# Reshaping a nanobody around a monooxygenase's arginine

Let's begin with an arginine. It sits on a helix of our target, an antibiotic biosynthesis monooxygenase from Croceimicrobium, where two loops of our starting nanobody meet. Every structure we discuss is modelled, and every effect on binding comes from calculation rather than experiment.

Here is the target: MITHWKGDPPTAPYYAVIFISQKSEQLDGYAEADAEMMSEAQKQEGYLGYSSSGEPKQGIFISYWKDQESIQKWRAHSGHIQAKQNGKQSWYNYYHSIIAKVERSVIHGEWLEGIQ

And here is the starting binder: QVQLVESGGGLVQPGGSLRLSCVDSRSNVRYEDSNWYRQAPGKERELVAALWSEDLTYYADSVKGRFTISRDNAKNTVYLQMRDLKPEDTAVYYCNLGPLIGPPGGPWGQGTQVTVSS

Structure prediction before any mutation:
């Protein structure tokens, strides 16, 4: 399933932080750092869930947040986590980060695993 | 492969001022979040200031009111203005560009040394 809510799907309005990226050839240490960031984000007050889709080296990742205050607290916290990283190479050729307010949300049907 | 260049460090007396600069030829600071970190001897690196793309700022409690982060889009440069410097501000200072939210960030440069001593 592409979307993973922490609990029930939220009622709008809420916020989406969208990260569009293409990874570089240099990925030493990336998987472990990414797992730590995901684990810490899920612990943050106001974290609502995420959606992820794309190929291994490029794609879209969306995290969902209750309000802008929660996003700012997460920015600060993720910065402290990032301070401990020692990478010498950029993990990305390209990234585009977007913060958007979700005014409406509609969910229909059931996600079916393994369907072509 | 690091393209960041920090500069402006030096030796100053307590109460003094310095302005640090950061340039990255691979980045356009207009579209980046800008972050300053520091690492004192024997300590972990810490985030001290950030200027996010909407001109929102963050400052660590230890520097709030004394440090100011800014950018000059025309010069493609990020600054950290430090005032009322204290011995505990002695550290290597690093800039880092890019969002703090999402996957982990990019590489660290060599930094610039700030020493506050009488």
């Amino acid at each position: 399933m592409i979307t993973h809510w922490k609990g029930d799907p939220p009622t709008a309005p809420y916020y989406a932080v969208i990260f569009i990226s293409q990874k570089s050839e240099q990925l030493d240490g990336y998987a472990e750092a990414d797992a730590e960031m995901m684990s810490e984000a899920q612990k943050q007050e106001g974290y609502l869930g995420y959606s992820s889709s794309g190929e291994p080296k490029q794609g879209i990742f969306i995290s969902y947040w209750k309000d802008q205050e929660s996003i700012q607290k997460w920015r600060a916290h993720s910065g402290h986590i990032q301070a401990k990283q020692n990478g010498k190479q950029s993990w990305y050729n390209y990234y585009h980060s977007i913060i958007a307010k979700v005014e409406r949300s509609v969910i229909h049907g059931e996600w079916l695993e393994g369907i072509q | 492969q690091v393209q960041l260049v920090e500069s402006g460090g030096g030796l100053v007396q307590p109460g003094g001022s310095l302005r640090l600069s950061c340039v990255d030829s691979r980045s356009n600071v207009r579209y980046e979040d800008s972050n300053w970190y520091r690492q004192a001897p024997g300590k972990e690196r810490e985030l001290v200031a950030a200027l996010w793309s909407e001109d929102l700022t963050y400052y660590a409690d230890s520097v709030k009111g004394r440090f100011t982060i800014s950018r000059d889009n025309a010069k493609n440069t990020v600054y950290l203005q430090m005032r009322d410097l204290k011995p505990e501000d002695t550290a290597v200072y690093y800039c880092n560009l890019g969002p703090l939210i999402g996957p982990p960030g990019g590489p660290w440069g060599q930094g610039t040394q700030v020493t506050v001593s009488s």

We number each chain sequentially, without an antibody numbering scheme. Our arginine is target R75. The binder's CDR2 and CDR3 both touch it, CDR3 also reaches neighbouring strands and loops, and the framework leans on the helices. Each mutant is built from the best design so far and compared with it.

## W52→N + P107→Y

Once W52→N + P107→Y is introduced, the predicted interaction weakens sharply. In the starting binder, CDR2's W52 rests against target Q72 and R75, and CDR3's P107 against target K88, Q89 and S90. The mutant cannot be placed reliably, so we can't say which replacement does the damage.

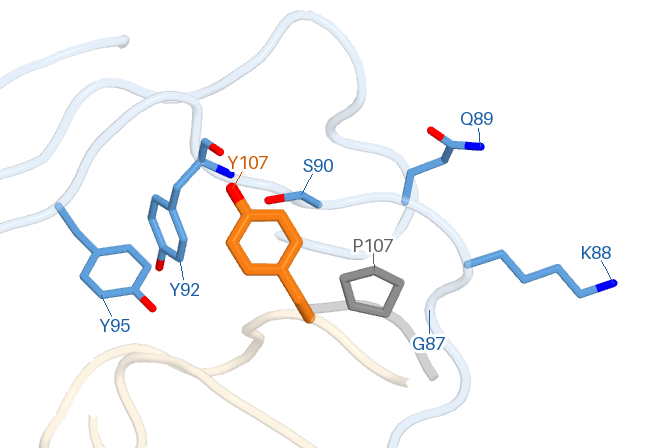
P107→Y, laid onto the earlier pose near target K88, Q89 and S90, with the old side chain gray, the new one orange and the target blue. The close-ups each come from a single predicted structure, whose polar contacts are dashed; the text goes by what most predictions agree on, which may be fewer bonds.

## D33→E + L56→D

If we introduce D33→E + L56→D, what we see is steady predicted binding. In CDR1, D33 only grazes target R75, while the longer glutamate forms a salt bridge. In CDR2, position 56 trades packing against target Q72 for a hydrogen bond. Burying polar groups costs them their water, which may cancel the gain. We keep the starting design.

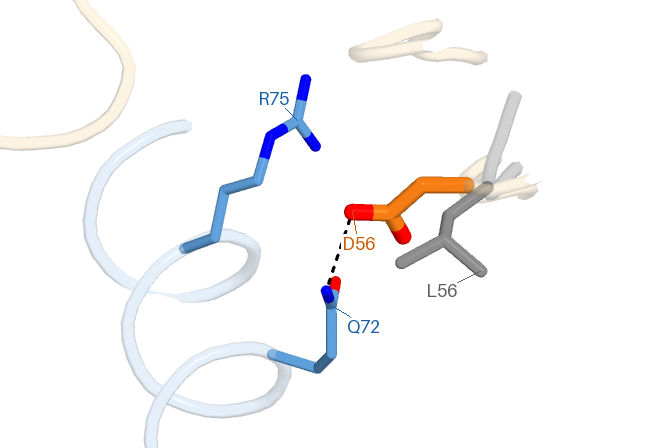
L56→D beside target Q72 and R75.

## W52→D

Following W52→D, the target is predicted to be bound worse than by the starting design. Tryptophan lies against target Q72 and R75, whereas the short aspartate hardly reaches either. The lost ring surface probably matters more than the added negative charge, and we leave this one behind.

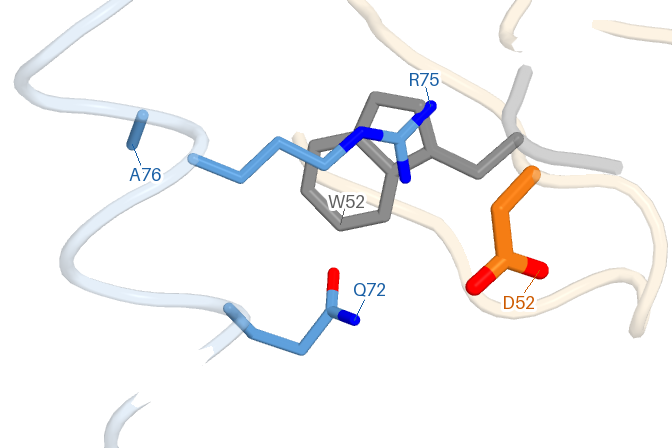
W52→D beside target Q72, R75 and A76.

## E32→V + D33→Y

Against the target, the E32→V + D33→Y mutant is predicted to perform far worse than the starting design. CDR1 loses two acids: E32, which hydrogen-bonds to target Y95, and D33, at the fringe of target R75. Valine cannot make that hydrogen bond, but with no trustworthy pose, the cause stays open.

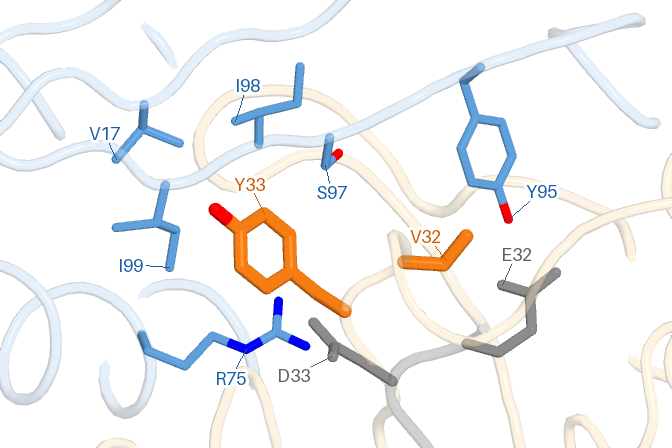
E32→V + D33→Y near target R75, Y95 and S97.

## Y58→S

Per the model, Y58→S probably does not alter affinity for the target. This CDR2 tyrosine packs against target A76 and hydrogen-bonds to target H80; serine keeps no lasting contact. The binder shifts, and its D33 and N35 find hydrogen bonds to target Y95 and R75, perhaps compensating. We stay with the starting design.

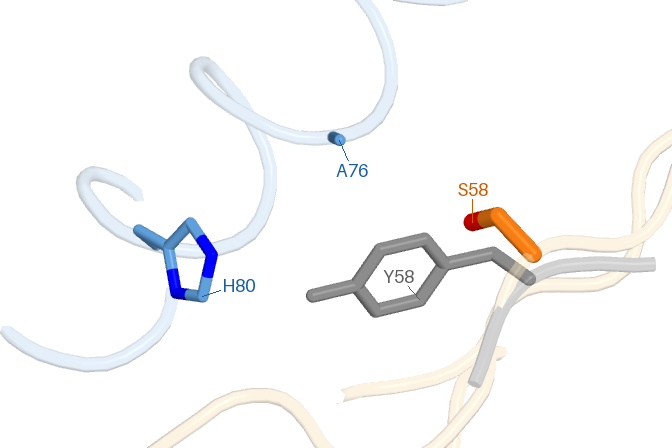
Y58→S beside target A76 and H80.

## I101→D

As for I101→D, the binder ends up binding better in the prediction. In CDR3, isoleucine packs against target V17, W74 and R75. Aspartate still touches V17 and R75, and adds a salt bridge to R75 and a backbone hydrogen bond with W74. This spot apparently rewards a short polar side chain. We now have a new best design so far.

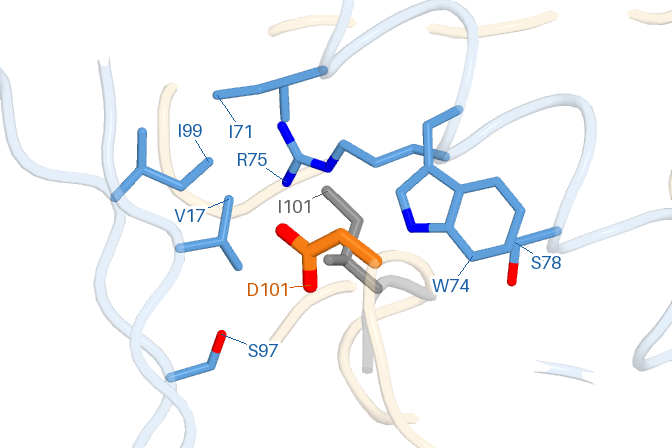
I101→D among target V17, W74 and R75.

## D101→N

Once D101→N is introduced, the modelled interaction persists essentially unaltered. Asparagine gives up the salt bridge to target R75. In a shifted pose, it hydrogen-bonds to target S63 and the V17 backbone, and packs against F19 and F61. So the charge seems dispensable if other polar partners are found. We keep D101.

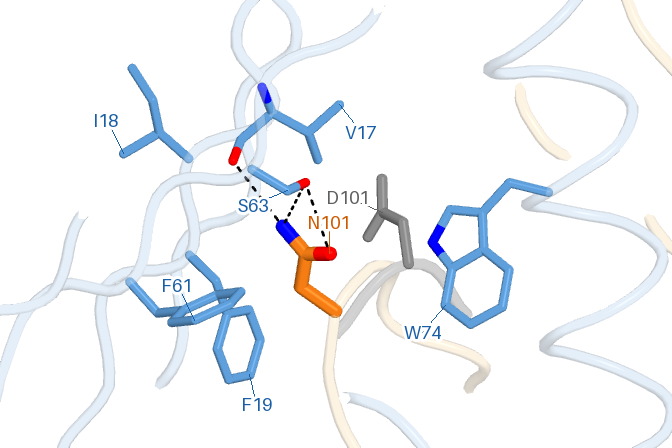
D101→N near target V17, F19, F61 and S63, with the old binder laid onto the new pose.

## P99→M

If we introduce P99→M, what we see is looser predicted binding. Both side chains touch target F19, Y95 and S97 from CDR3, so the direct contacts don't explain it. Elsewhere, binder D101 loses its backbone hydrogen bond with target W74, and binder P104 leaves target Y30. Flexible methionine may let the loop settle differently. Proline stays.

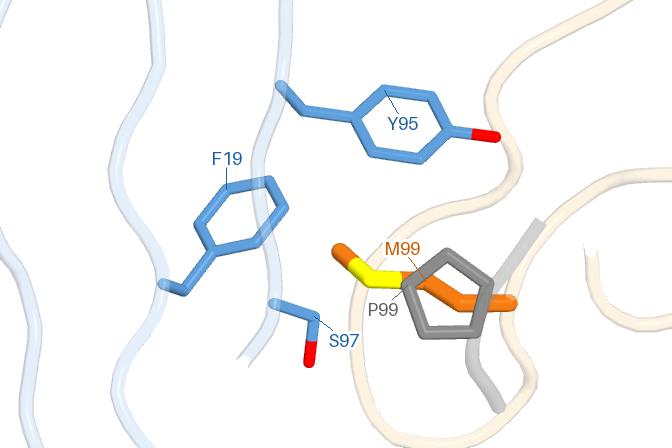
P99→M against target F19, Y95 and S97.

## W52→E

Following W52→E, the target is predicted to be bound worse than by the best design so far. Glutamate swaps the ring's packing on target R75 for a salt bridge, but binder E54 loses its own bridge to that arginine. We seem to have merely moved a charge pair and sacrificed a ring, so we discard this mutant.

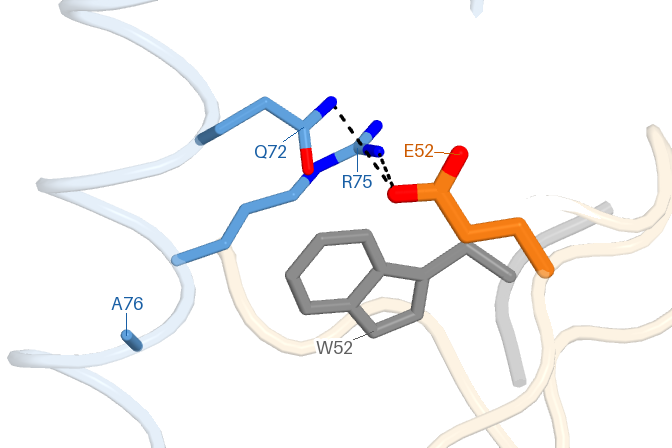
W52→E beside target Q72, R75 and A76.

## L100→F + P107→L

Against the target, the L100→F + P107→L mutant is predicted to perform on par with the best design so far. In CDR3, L100 touches target R75 and G79. Phenylalanine keeps R75 and the backbone hydrogen bond with S78, and reaches V17, I71, W74 and I99. Meanwhile, L107 only brushes the target loop that proline rested on. Gain and loss may cancel, and we adopt neither.

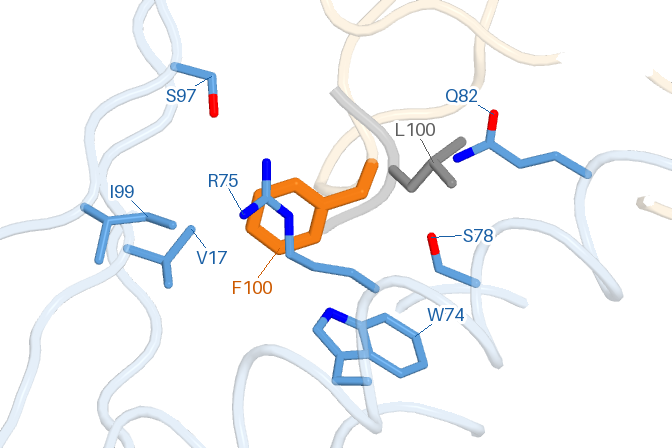
L100→F among target V17, W74, R75 and I99.

## Y58→N + P99→Y

Per the model, Y58→N + P99→Y probably leaves affinity about where it is. N58 drops the hydrogen bond to target H80 and scarcely meets A76. Y99 keeps target Y95 but exchanges F19 and S97 for Y92. New hydrogen bonds from binder N35 and Y37 to target Q82 may offset the losses. We carry neither replacement forward.

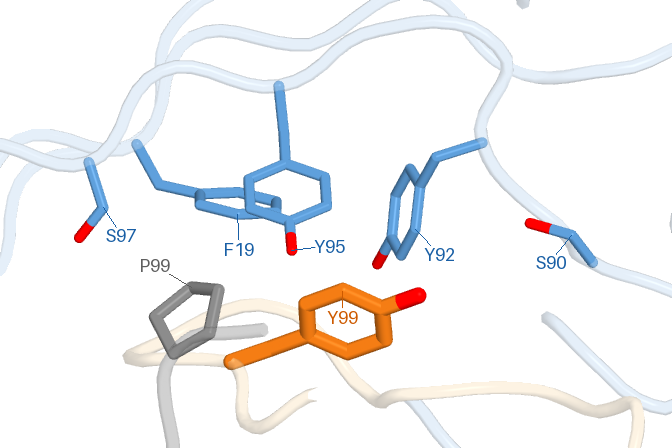
P99→Y near target F19, Y92, Y95 and S97.

## W52→F

As for W52→F, the binder ends up with better computed binding. Tryptophan by now packs only against target R75, while phenylalanine touches both Q72 and R75. An aromatic face suits arginine's flat, charged end, which fits the setbacks with both acids here, and the smaller ring may sit more comfortably. This becomes the best design so far.

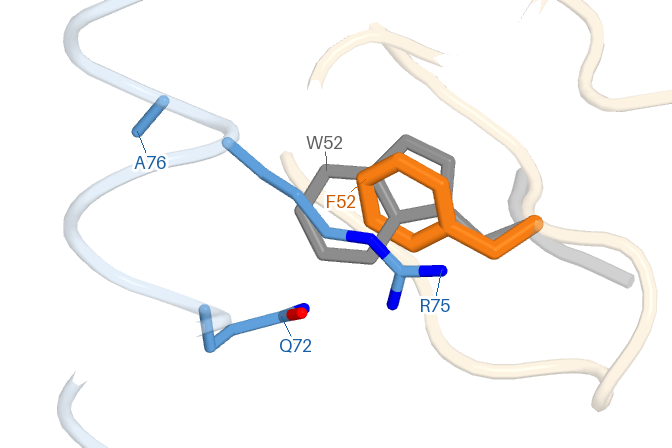
W52→F beside target Q72, R75 and A76.

## P103→M

Once P103→M is introduced, the predicted interaction weakens. This CDR3 proline packs against target F19; methionine loses that contact and just skims Q82. Binder L100 also loses its backbone hydrogen bond with target S78, suggesting that proline helps shape the surrounding loop. We keep P103.

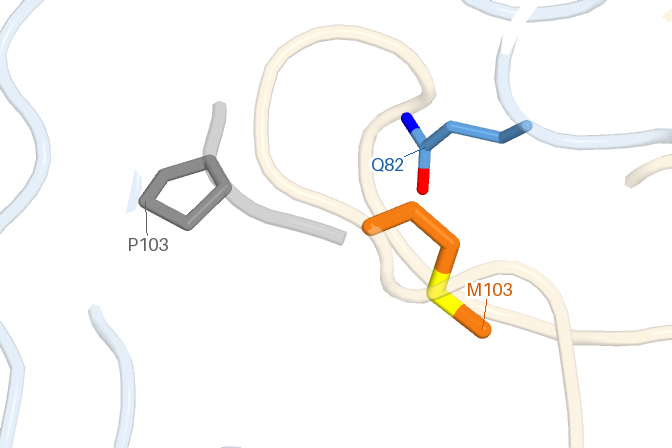
P103→M near target Q82, with the old binder laid onto the new pose.

## G98→M + D101→Q

If we introduce G98→M + D101→Q, what we see is much looser predicted binding. G98 in CDR3 hardly meets the target, whereas methionine presses against target R75, S78, G79 and Q82. Q101 abandons the R75 salt bridge for target F19, F61 and S63. Asparagine makes a similar move without a penalty, so methionine's bulk or glutamine's length may be responsible. We take neither.

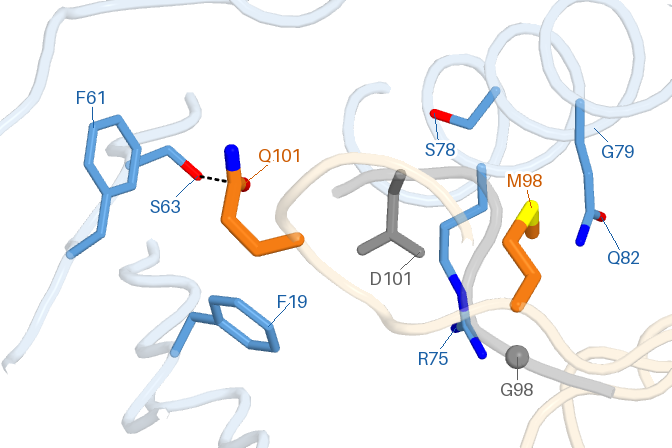
G98→M + D101→Q near target F19, S63, R75 and Q82, with the old binder laid onto the new pose.

## D33→G + P103→S

Following D33→G + P103→S, the target is predicted to be bound far worse than by the best design so far. G33 loses a marginal contact with target R75. S103 still touches target F19 and adds a backbone hydrogen bond with Q82. Yet binder E54 loses its salt bridge to R75, and binder L100 its bond with S78. Either replacement could loosen its loop, and we reject the pair.

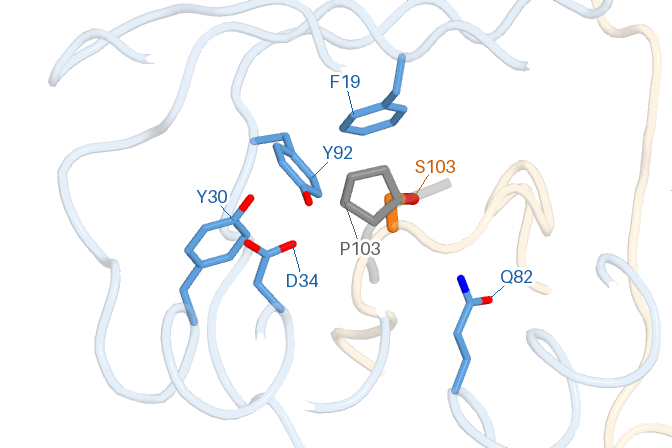
P103→S near target F19, Q82 and Y92.

## Y58→T + G105→N

Against the target, the Y58→T + G105→N mutant is predicted to perform better than the best design so far. T58 gives up target H80 and only grazes A76. In CDR3, G105 is barely in contact, whereas N105 makes backbone hydrogen bonds with target Q82 and K88, plus a side-chain bond to K88. Those bonds plausibly help, though neither replacement is tested alone. We keep both.

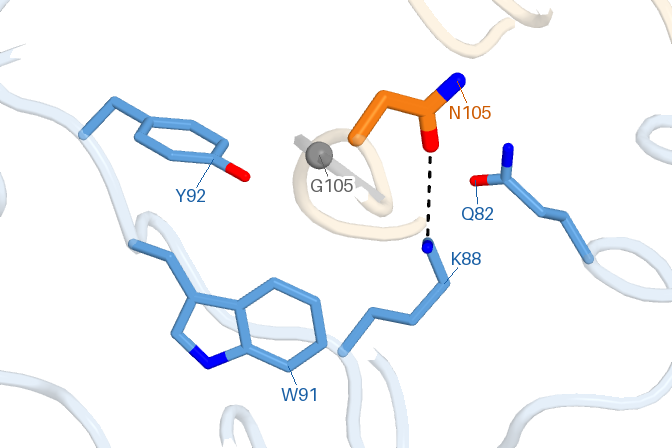
G105→N beside target Q82, K88, W91 and Y92.

## The resulting design

That mutant is our overall best, carrying W52→F + Y58→T + I101→D + G105→N. Its modelled interface is confident, and its predicted binding is far better than at the start.

Here is its sequence: QVQLVESGGGLVQPGGSLRLSCVDSRSNVRYEDSNWYRQAPGKERELVAALFSEDLTTYADSVKGRFTISRDNAKNTVYLQMRDLKPEDTAVYYCNLGPLDGPPNGPWGQGTQVTVSS

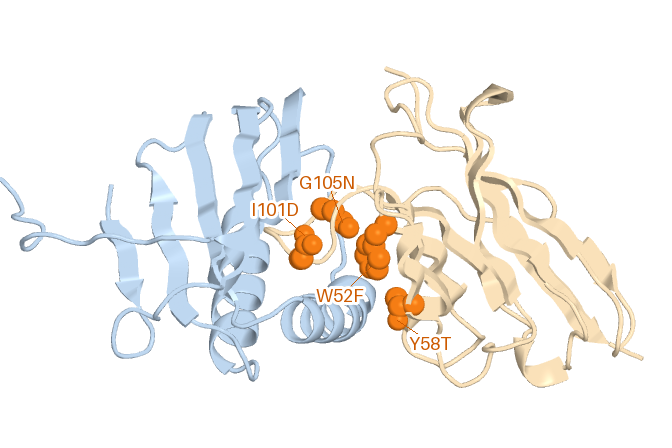
The final complex, with the target pale blue, the binder pale orange and the side chains that differ from the start as orange spheres.

## What this target wants

Let's return to target R75. The predictions favor an aromatic ring against it at binder position 52, preferably phenylalanine, with E54 supplying a salt bridge. At binder position 101 they favor a short polar residue: aspartate, or asparagine in a shifted pose.

CDR3 carries much of the rest. The favored design keeps L100 against the helix, P99 and P103 against target F19, and P104 among target Y30, M37 and W91. It pairs a hydrogen-bonding N105, facing target Q82 and K88, with a small residue at binder position 58, where tyrosine appears dispensable. Binder E32 holds target Y95, while the framework, untested here, rests around target A83.

The predictions argue against acids at binder position 52 and methionine at 99 or 103. More tentatively, since the evidence comes from paired replacements, they discourage stripping CDR1's acids or adding bulk at 98. And a new salt bridge to R75 is no guarantee of better predicted binding, so always ask what it displaces.